Engineer: The binder covers a loop and a short neighboring helix on small ribosomal subunit protein eS6 from a Candidatus Diapherotrites archaeon. The target sequence is: MNIIVSDPKTRKAHVKAVDTMPYQGMKLGQEVDLSEIGLDGYKGIITGGSDKTGTPMRVNFPGTGRKKLLIYPGVGFRDGEKGERKKRPLRGNVIANDIHQLNIKVTHAGSKSLDELLPAQPKEKKESKK

The starting nanobody is: QVQLVESGGGLVRTGGSLRLSCAASGSISSKYNTKWYRQAPGLQREWIATIYSSGTTYYASSVEGRFTGSRENEETVYLYLNNLEPEDTAVYYCEVRFTSTGEGYWGQGTQVTVSS

Predicted complex (target, then binder):
């Protein structure tokens, strides 16, 4: 499970891996204290997320349920033309234990930088070219 | 090594009150946030409260106004359960997360049973 922390000042995104999804009971659009993920002094807004099936959360869909909704292009429907509507699966806006990714945008920076607190994760590069 | 012990559970009548405690011990060298969860038989674990190291609190809508969390000291957090209903019957767990790392530790839980 991952928390994607975006910093608009540096235009960088950072990843925090977690074993239990934080902010349960909170909603998309809510400003939260990032100390829950080890970023003491930081605050951010939860801008999005997805459940364990990859279904995106939507701010205007209350609750924790998943439903196919008729929507215009936007979250969950990125390949539509202007004015087109299509039924797409969406997940409600309340964070619960079925959420596997959250997106958070920093709104207040702490004293330490995100590069220091969330260094680039050591992942094997897509194999160095030989 | 950090160890967490929840206590204060028991049997209480509808409308009654209990005080749960979450006591952290071991090598505690940094600030931490405390979260309370509960799990009724056959249901998924439900978040109910967060008590930040600052003392700021958040509650699930199902318990807001009835439950109050407070930090007693650096090792102990209380959760006051008031106006209990049979639906509040569950095992209550605390989780501690260090603010500098986000690392979490769980207690073993304390049973709360509310009789009608």
């Amino acid at each position: 499970m991952n928390i994607i922390v975006s910093d608009p000042k540096t235009r960088k995104a950072h990843v925090k891996a977690v074993d239990t999804m934080p902010y349960q009971g909170m909603k998309l659009g809510q400003e939260v204290d990032l100390s829950e993920i080890g970023l003491d002094g930081y605050k951010g807004i939860i801008t999005g997320g997805s459940d364990k099936t990859g279904t995106p959360m939507r701010v205007n869909f209350p609750g924790t349920g998943r439903k196919k909704l008729l929507i215009y292009p936007g979250v969950g429907f990125r390949d539509g033309e202007k004015g087109e509507r299509k039924k797409r699966p969406l997940r409600g806006n309340v964070i619960a234990n079925d959420i596997h990714q959250l997106n958070i945008k920093v709104t207040h920076a702490g004293s330490k930088s995100l590069d220091e607190l969330l260094p680039a994760q050591p992942k094997e590069k897509k194999e160095s070219k030989k | 090594q950090v160890q967490l012990v929840e206590s204060g559970g028991g049997l209480v009548r509808t409308g009654g009150s209990l005080r749960l405690s979450c006591a952290a011990s071991g090598s505690i060298s940094s600030k931490y946030n405390t979260k309370w969860y509960r799990q009724a038989p056959g249901l998924q674990r439900e978040w109910i409260a967060t008590i930040y190291s600052s003392g700021t609190t958040y509650y699930a809508s199902s318990v807001e106004g009835r439950f109050t969390g407070s930090r007693e000291n650096e090792e102990t957090v209380y959760l006051y359960l008031n106006n209990l209903e049979p639906e509040d019957t569950a095992v209550y767990y605390c989780e501690v997360r260090f603010t500098s790392t986000g690392e979490g530790y769980w207690g073993q839980g304390t049973q709360v049973t509310v009789s009608s």

What meets what on that surface?

Analyst: Numbering sequentially along each chain, the target's loop runs from Asp19 to Met26 and its helix from Ser35 to Ile37, with Asp40 just beyond. The binder's Arg97, Trp47 and Tyr58 meet the loop, while its Asn33, Lys35, Tyr52 and Thr99 meet the helix. All structures here are modeled, and every verdict on binding is a prediction from those models, not a measurement.

Engineer: The first round puts phenylalanine in place of the binder's Asn33, in CDR1, and tyrosine in place of Thr99, in CDR3. What happens?

Analyst: The predicted effect is negative. Asn33 hydrogen-bonds to the target's Ser35, and Thr99 to its Asp40, but the variant has no reliable pose. Losing those bonds or adding bulky rings could be responsible.

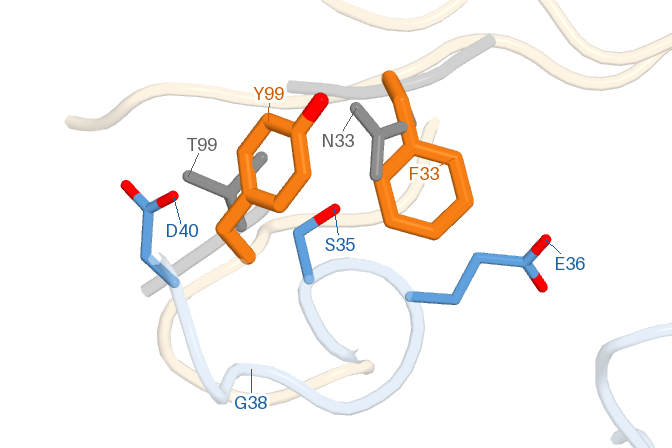
Phe33 and Tyr99 overlaid near the target's Ser35, Glu36 and Asp40, with old side chains gray, new ones orange and target residues blue. Only one of the repeated predictions is pictured each time, with dashes for its possible hydrogen bonds; the text counts only contacts that most of the models share.

Engineer: What about tyrosine in place of Thr99 alone?

Analyst: That also has a negative predicted effect. Threonine fits against the target's Ser35 and Asp40, whereas tyrosine leaves the placement uncertain. In this parent sequence, the small polar side chain seems to suit that spot better.

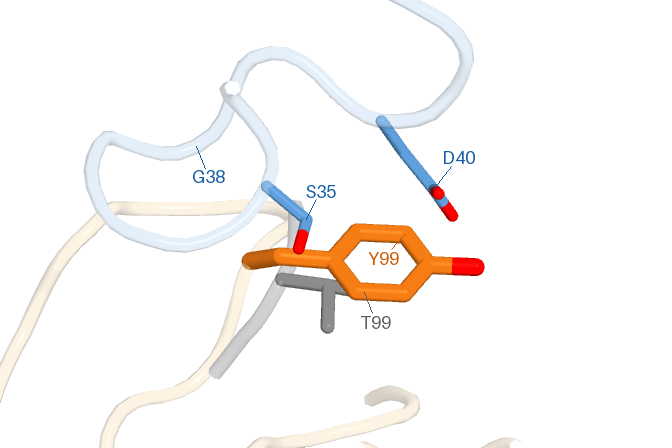
Tyrosine in place of Thr99, overlaid near the target's Ser35, Gly38 and Asp40.

Engineer: And glutamine in place of Arg97, in CDR3?

Analyst: The prediction is negative. Arginine forms a salt bridge with the target's Asp19, which neutral glutamine cannot do. That may be why no dependable pose emerges.

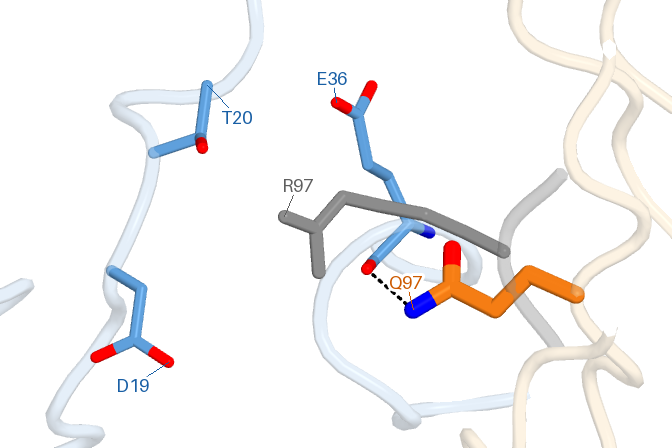
Glutamine in place of Arg97, with the target's Asp19, Thr20 and Glu36.

Engineer: Next door, how does leucine in place of Phe98 fare?

Analyst: The predicted effect is neutral, so the parent sequence stays. Either side chain only grazes the target's Ser35 and Gly38, suggesting that the ring adds little to the interface.

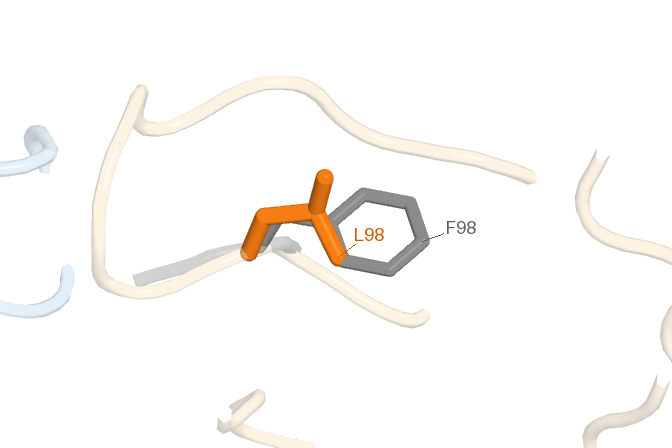
Leucine in place of Phe98, with no target residue near enough to draw.

Engineer: What about leucine in place of Ile28, in CDR1, with arginine in place of Tyr52, in CDR2?

Analyst: The predicted effect is positive, and both swaps enter the parent sequence. Position 28 has no lasting target contact before or after. Tyr52 packs on and hydrogen-bonds to the target's Glu36, while arginine makes a salt bridge with it. That charge pairing is the likelier cause, though the swaps are not separated.

The binder's Trp47 also gains a backbone hydrogen bond to the target's Asn97. Meanwhile the binder's Asn33, Lys35 and Thr99 lose their bonds to the target's Ser35, Glu36 and Asp40, respectively.

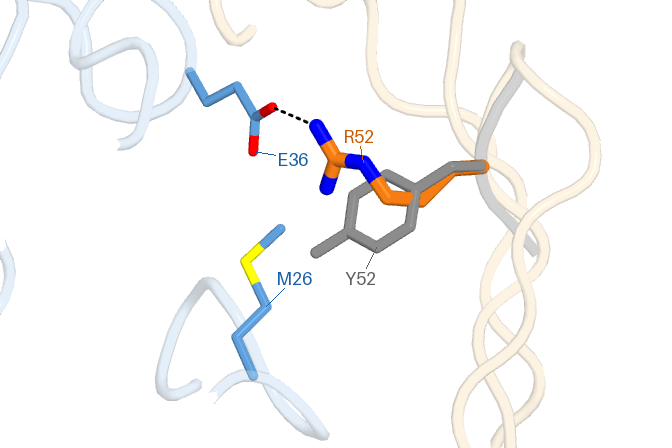
Arginine in place of Tyr52, with the target's Met26 and Glu36.

Engineer: Also in CDR2, what does arginine in place of Tyr58 do?

Analyst: Its predicted effect is negative. Tyrosine lies against the target's Gly25 and Met26; arginine packs on Tyr23 and Met26 and hydrogen-bonds to the Gln24 backbone. The binder's Lys35 and Arg97 regain salt bridges, but its Trp47 loses the backbone bond and its Glu95 nears the target's like-charged Asp19. Those costs, or the missing ring, may outweigh the gains.

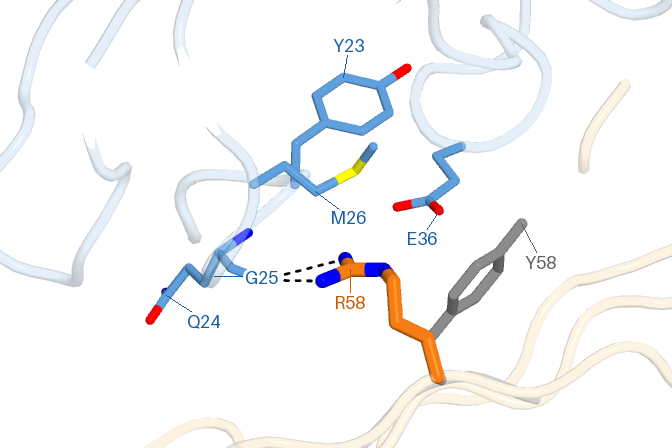
Arginine in place of Tyr58, with the target's Tyr23 through Met26 and Glu36.

Engineer: How about glycine in place of Ser100, in CDR3?

Analyst: This comes out positive in the prediction and joins the parent sequence. Serine just brushes the target's Ser35 and Asp40, whereas glycine makes a backbone-to-backbone hydrogen bond with Ser35. Its flexibility plausibly lets the loop settle against the helix. The binder's Glu95 also gains a hydrogen bond to the target's Thr20.

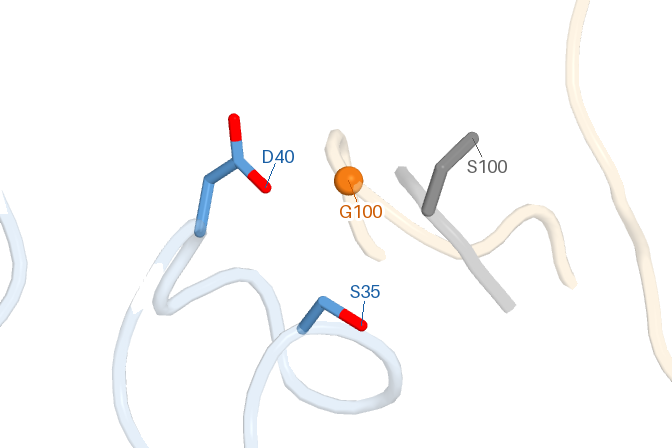
Glycine in place of Ser100, with the target's Ser35 and Asp40.

Engineer: And lysine in place of Arg97?

Analyst: The predicted effect is strongly negative. Arginine now only skims the target's Thr20 and Glu36, so its contacts hardly explain why lysine leaves the pose unresolved. Positive charge alone appears insufficient; arginine's reach or flat guanidinium group may matter.

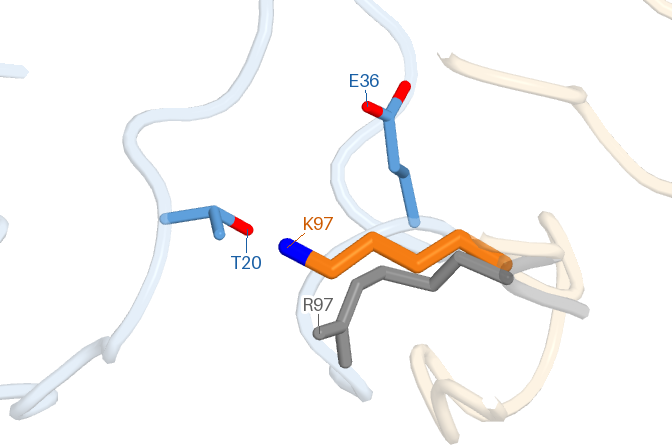
Lysine in place of Arg97, overlaid near the target's Thr20 and Glu36.

Engineer: What follows from glutamine in place of Tyr58, with histidine in place of Thr101, in CDR3?

Analyst: A large negative effect is predicted, with no trustworthy pose. The pair removes the ring covering the target's Gly25 and Met26 and enlarges a residue lightly touching its Ser35 and Gly38. Either could be responsible.

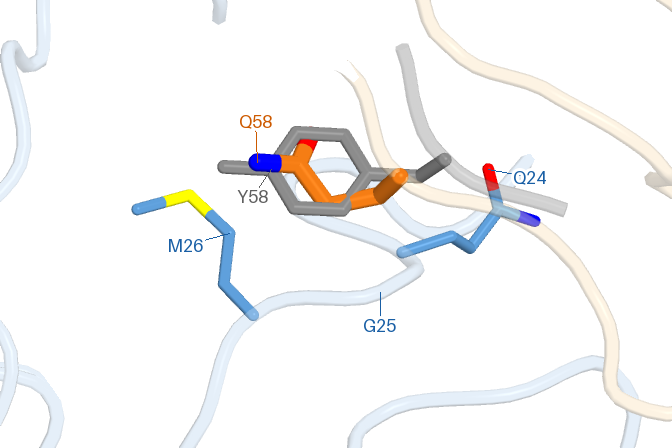
Glutamine in place of Tyr58, with the target's Gln24, Gly25 and Met26.

Engineer: And asparagine in place of Tyr58, by itself?

Analyst: Here the prediction is negative. Asparagine scarcely reaches the target's Gln24, Gly25 and Met26. As with arginine, the result suggests that a broad ring suits the exposed glycine backbone and the greasy methionine.

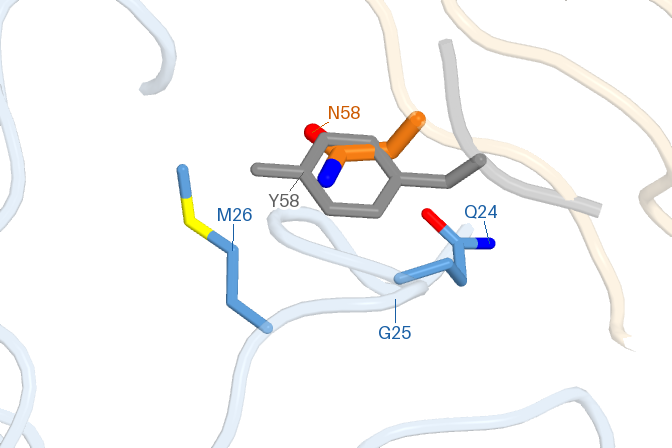
Asparagine in place of Tyr58, with the target's Gln24, Gly25 and Met26.

Engineer: What about valine in place of Gly102, in CDR3?

Analyst: The predicted effect is sharply negative. Glycine passes lightly over the target's Ser35 through Gly38, and with valine the binder has no clear placement. A branched side chain may crowd the helix or restrict the binder's loop.

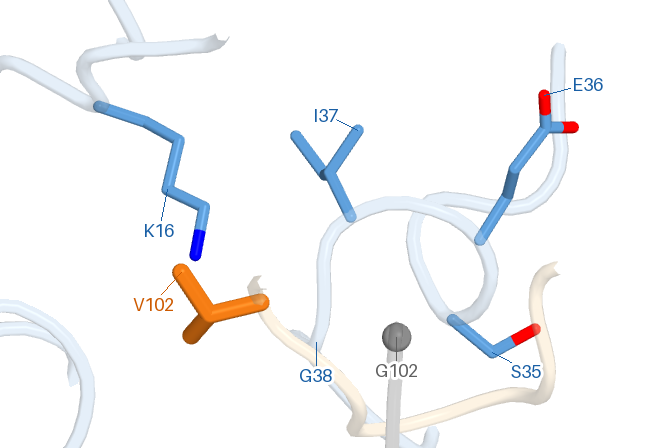
Valine in place of Gly102, overlaid near the target's Lys16 and Ser35 through Gly38.

Engineer: How does tyrosine in place of the binder's Asn33 fare, with histidine in place of Gly102?

Analyst: Strongly negative, by prediction, and the pose is uncertain. Asn33 now hydrogen-bonds to the target's Glu36, and Gly102 skirts the same helix. Crowding by either ring is plausible, but their effects cannot be separated.

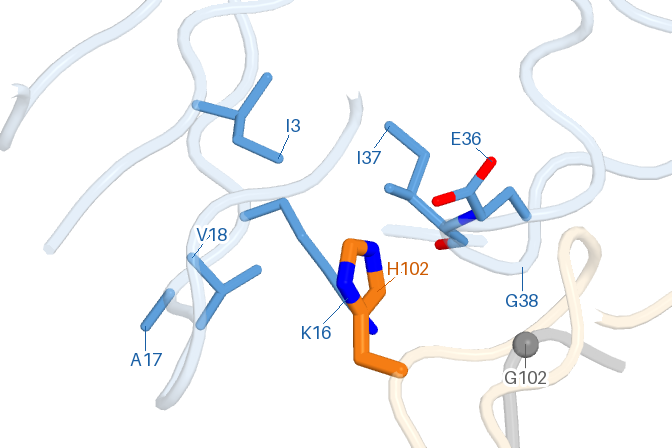
Histidine in place of Gly102, overlaid near the target's Lys16 through Val18 and Glu36 through Gly38.

Engineer: And tyrosine in place of Arg52, with glutamate in place of Tyr58?

Analyst: The predicted effect is strongly negative, and the binder sits differently. Tyr52 packs on the target's Asp40 and Gly41, while Glu58 just grazes its Ser111. Both the Glu36 salt bridge and the packing on Gly25 and Met26 are gone. A more negative binder may also suit this acidic patch poorly.

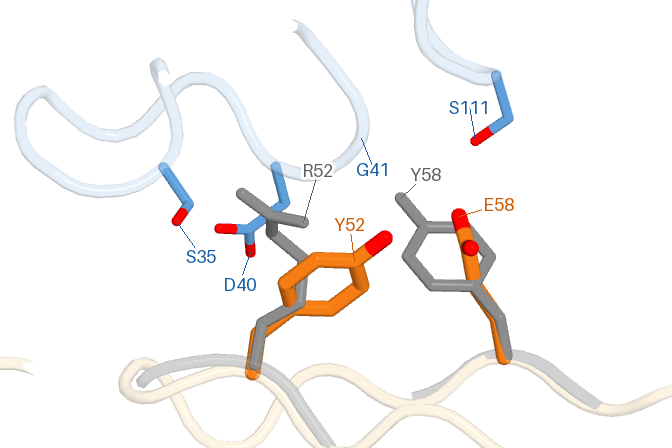
Tyr52 and Glu58, with the target's Ser35, Asp40, Gly41 and Ser111.

Engineer: What about glutamine in place of the binder's Asn33, with glycine in place of Phe98?

Analyst: The models give a large negative effect and no settled pose. The longer amide might miss asparagine's bond to the target's Glu36. Phe98 hardly meets the target's Ser35, but glycine could loosen CDR3. Neither swap is isolated.

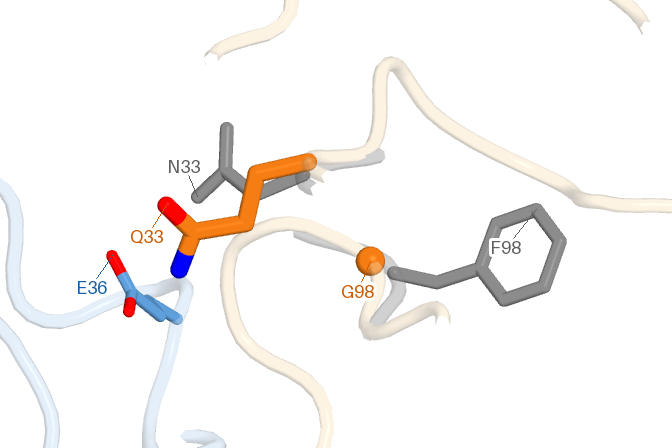
Gln33 and Gly98, overlaid near the target's Glu36.

Engineer: And methionine in place of Glu95, at the base of CDR3?

Analyst: The effect is predicted to be negative. Glutamate packs against the target's Thr20 and hydrogen-bonds to it, while methionine makes only glancing contact. That threonine seems to favor a good hydrogen-bond acceptor.

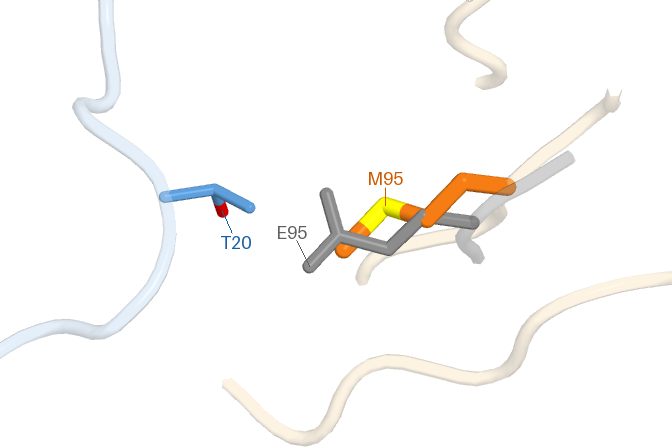
Methionine in place of Glu95, with the target's Thr20.

Engineer: What does asparagine in place of the binder's Arg97 do?

Analyst: Its predicted effect is heavily negative, leaving no credible pose. Arginine's light contact with the target's Thr20 and Glu36 again explains little. With glutamine and lysine also losing, its length and charged head may be needed together.

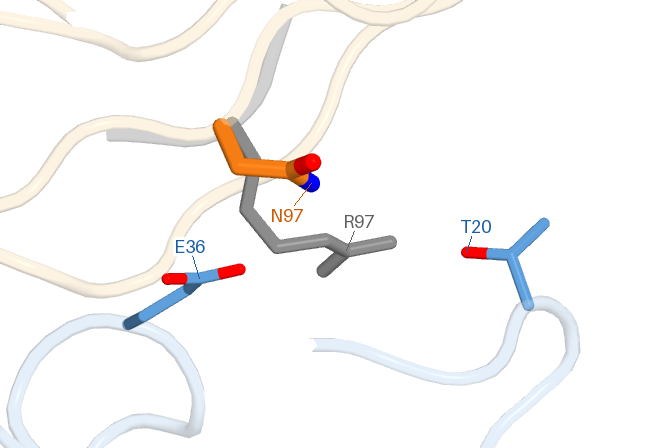
Asparagine in place of Arg97, overlaid near the target's Thr20 and Glu36.

Engineer: And tyrosine in place of Thr99, in the current parent sequence?

Analyst: The predicted effect is strongly positive, and the swap is kept. Threonine by now only brushes the target's Ser35 and Glu36, whereas tyrosine packs on both and on its Asp33. The same swap lost before Leu28, Arg52 and Gly100 arrived. Threonine no longer has an Asp40 bond to give up, and the neighboring glycine may help the ring fit.

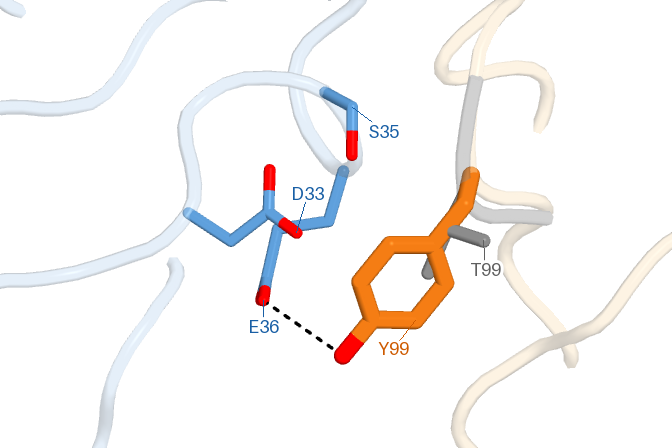
Tyrosine in place of Thr99, with the target's Asp33, Ser35 and Glu36.

Engineer: Which design is best overall?

Analyst: The one carrying Leu28, Arg52, Tyr99 and Gly100. It has a confidently modeled interface and is predicted to bind far better than the start. Its sequence is: QVQLVESGGGLVRTGGSLRLSCAASGSLSSKYNTKWYRQAPGLQREWIATIRSSGTTYYASSVEGRFTGSRENEETVYLYLNNLEPEDTAVYYCEVRFYGTGEGYWGQGTQVTVSS

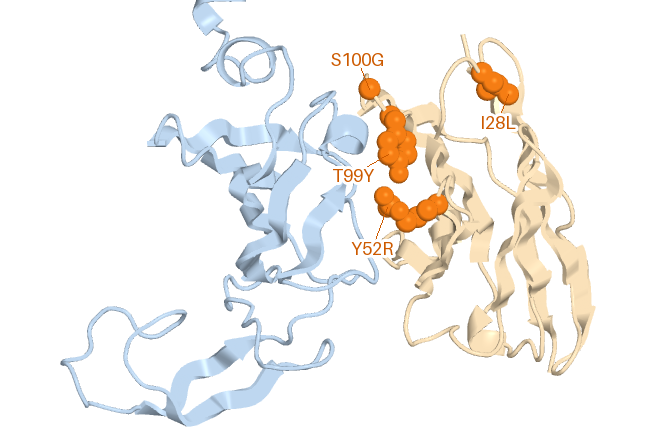
The final complex, target pale blue and binder pale orange, with side chains that differ from the start as orange spheres.

Engineer: So what does this target want from a binder?

Analyst: At the helix, the predictions favor the binder's Arg52 and Asn33 bonding to the target's Glu36, and Gly100 meeting the Ser35 backbone. With those present, they favor a tyrosine ring at binder position 99, across the target's Asp33, Ser35 and Glu36.

Along the loop, they favor Arg97 reaching the target's Asp19 and Thr20, Glu95 accepting a bond from Thr20 despite the nearby like charge, and Tyr58 covering Gly25 and Met26. The binder's Lys35, Tyr37, Trp47 and Trp106 complete that side, though no round varies them.

The predictions argue against replacing Arg97, even with lysine, trading Tyr58 for a polar or charged side chain, or adding bulk at Gly102. Larger residues at binder position 33 also lose, but only ever appear alongside another swap.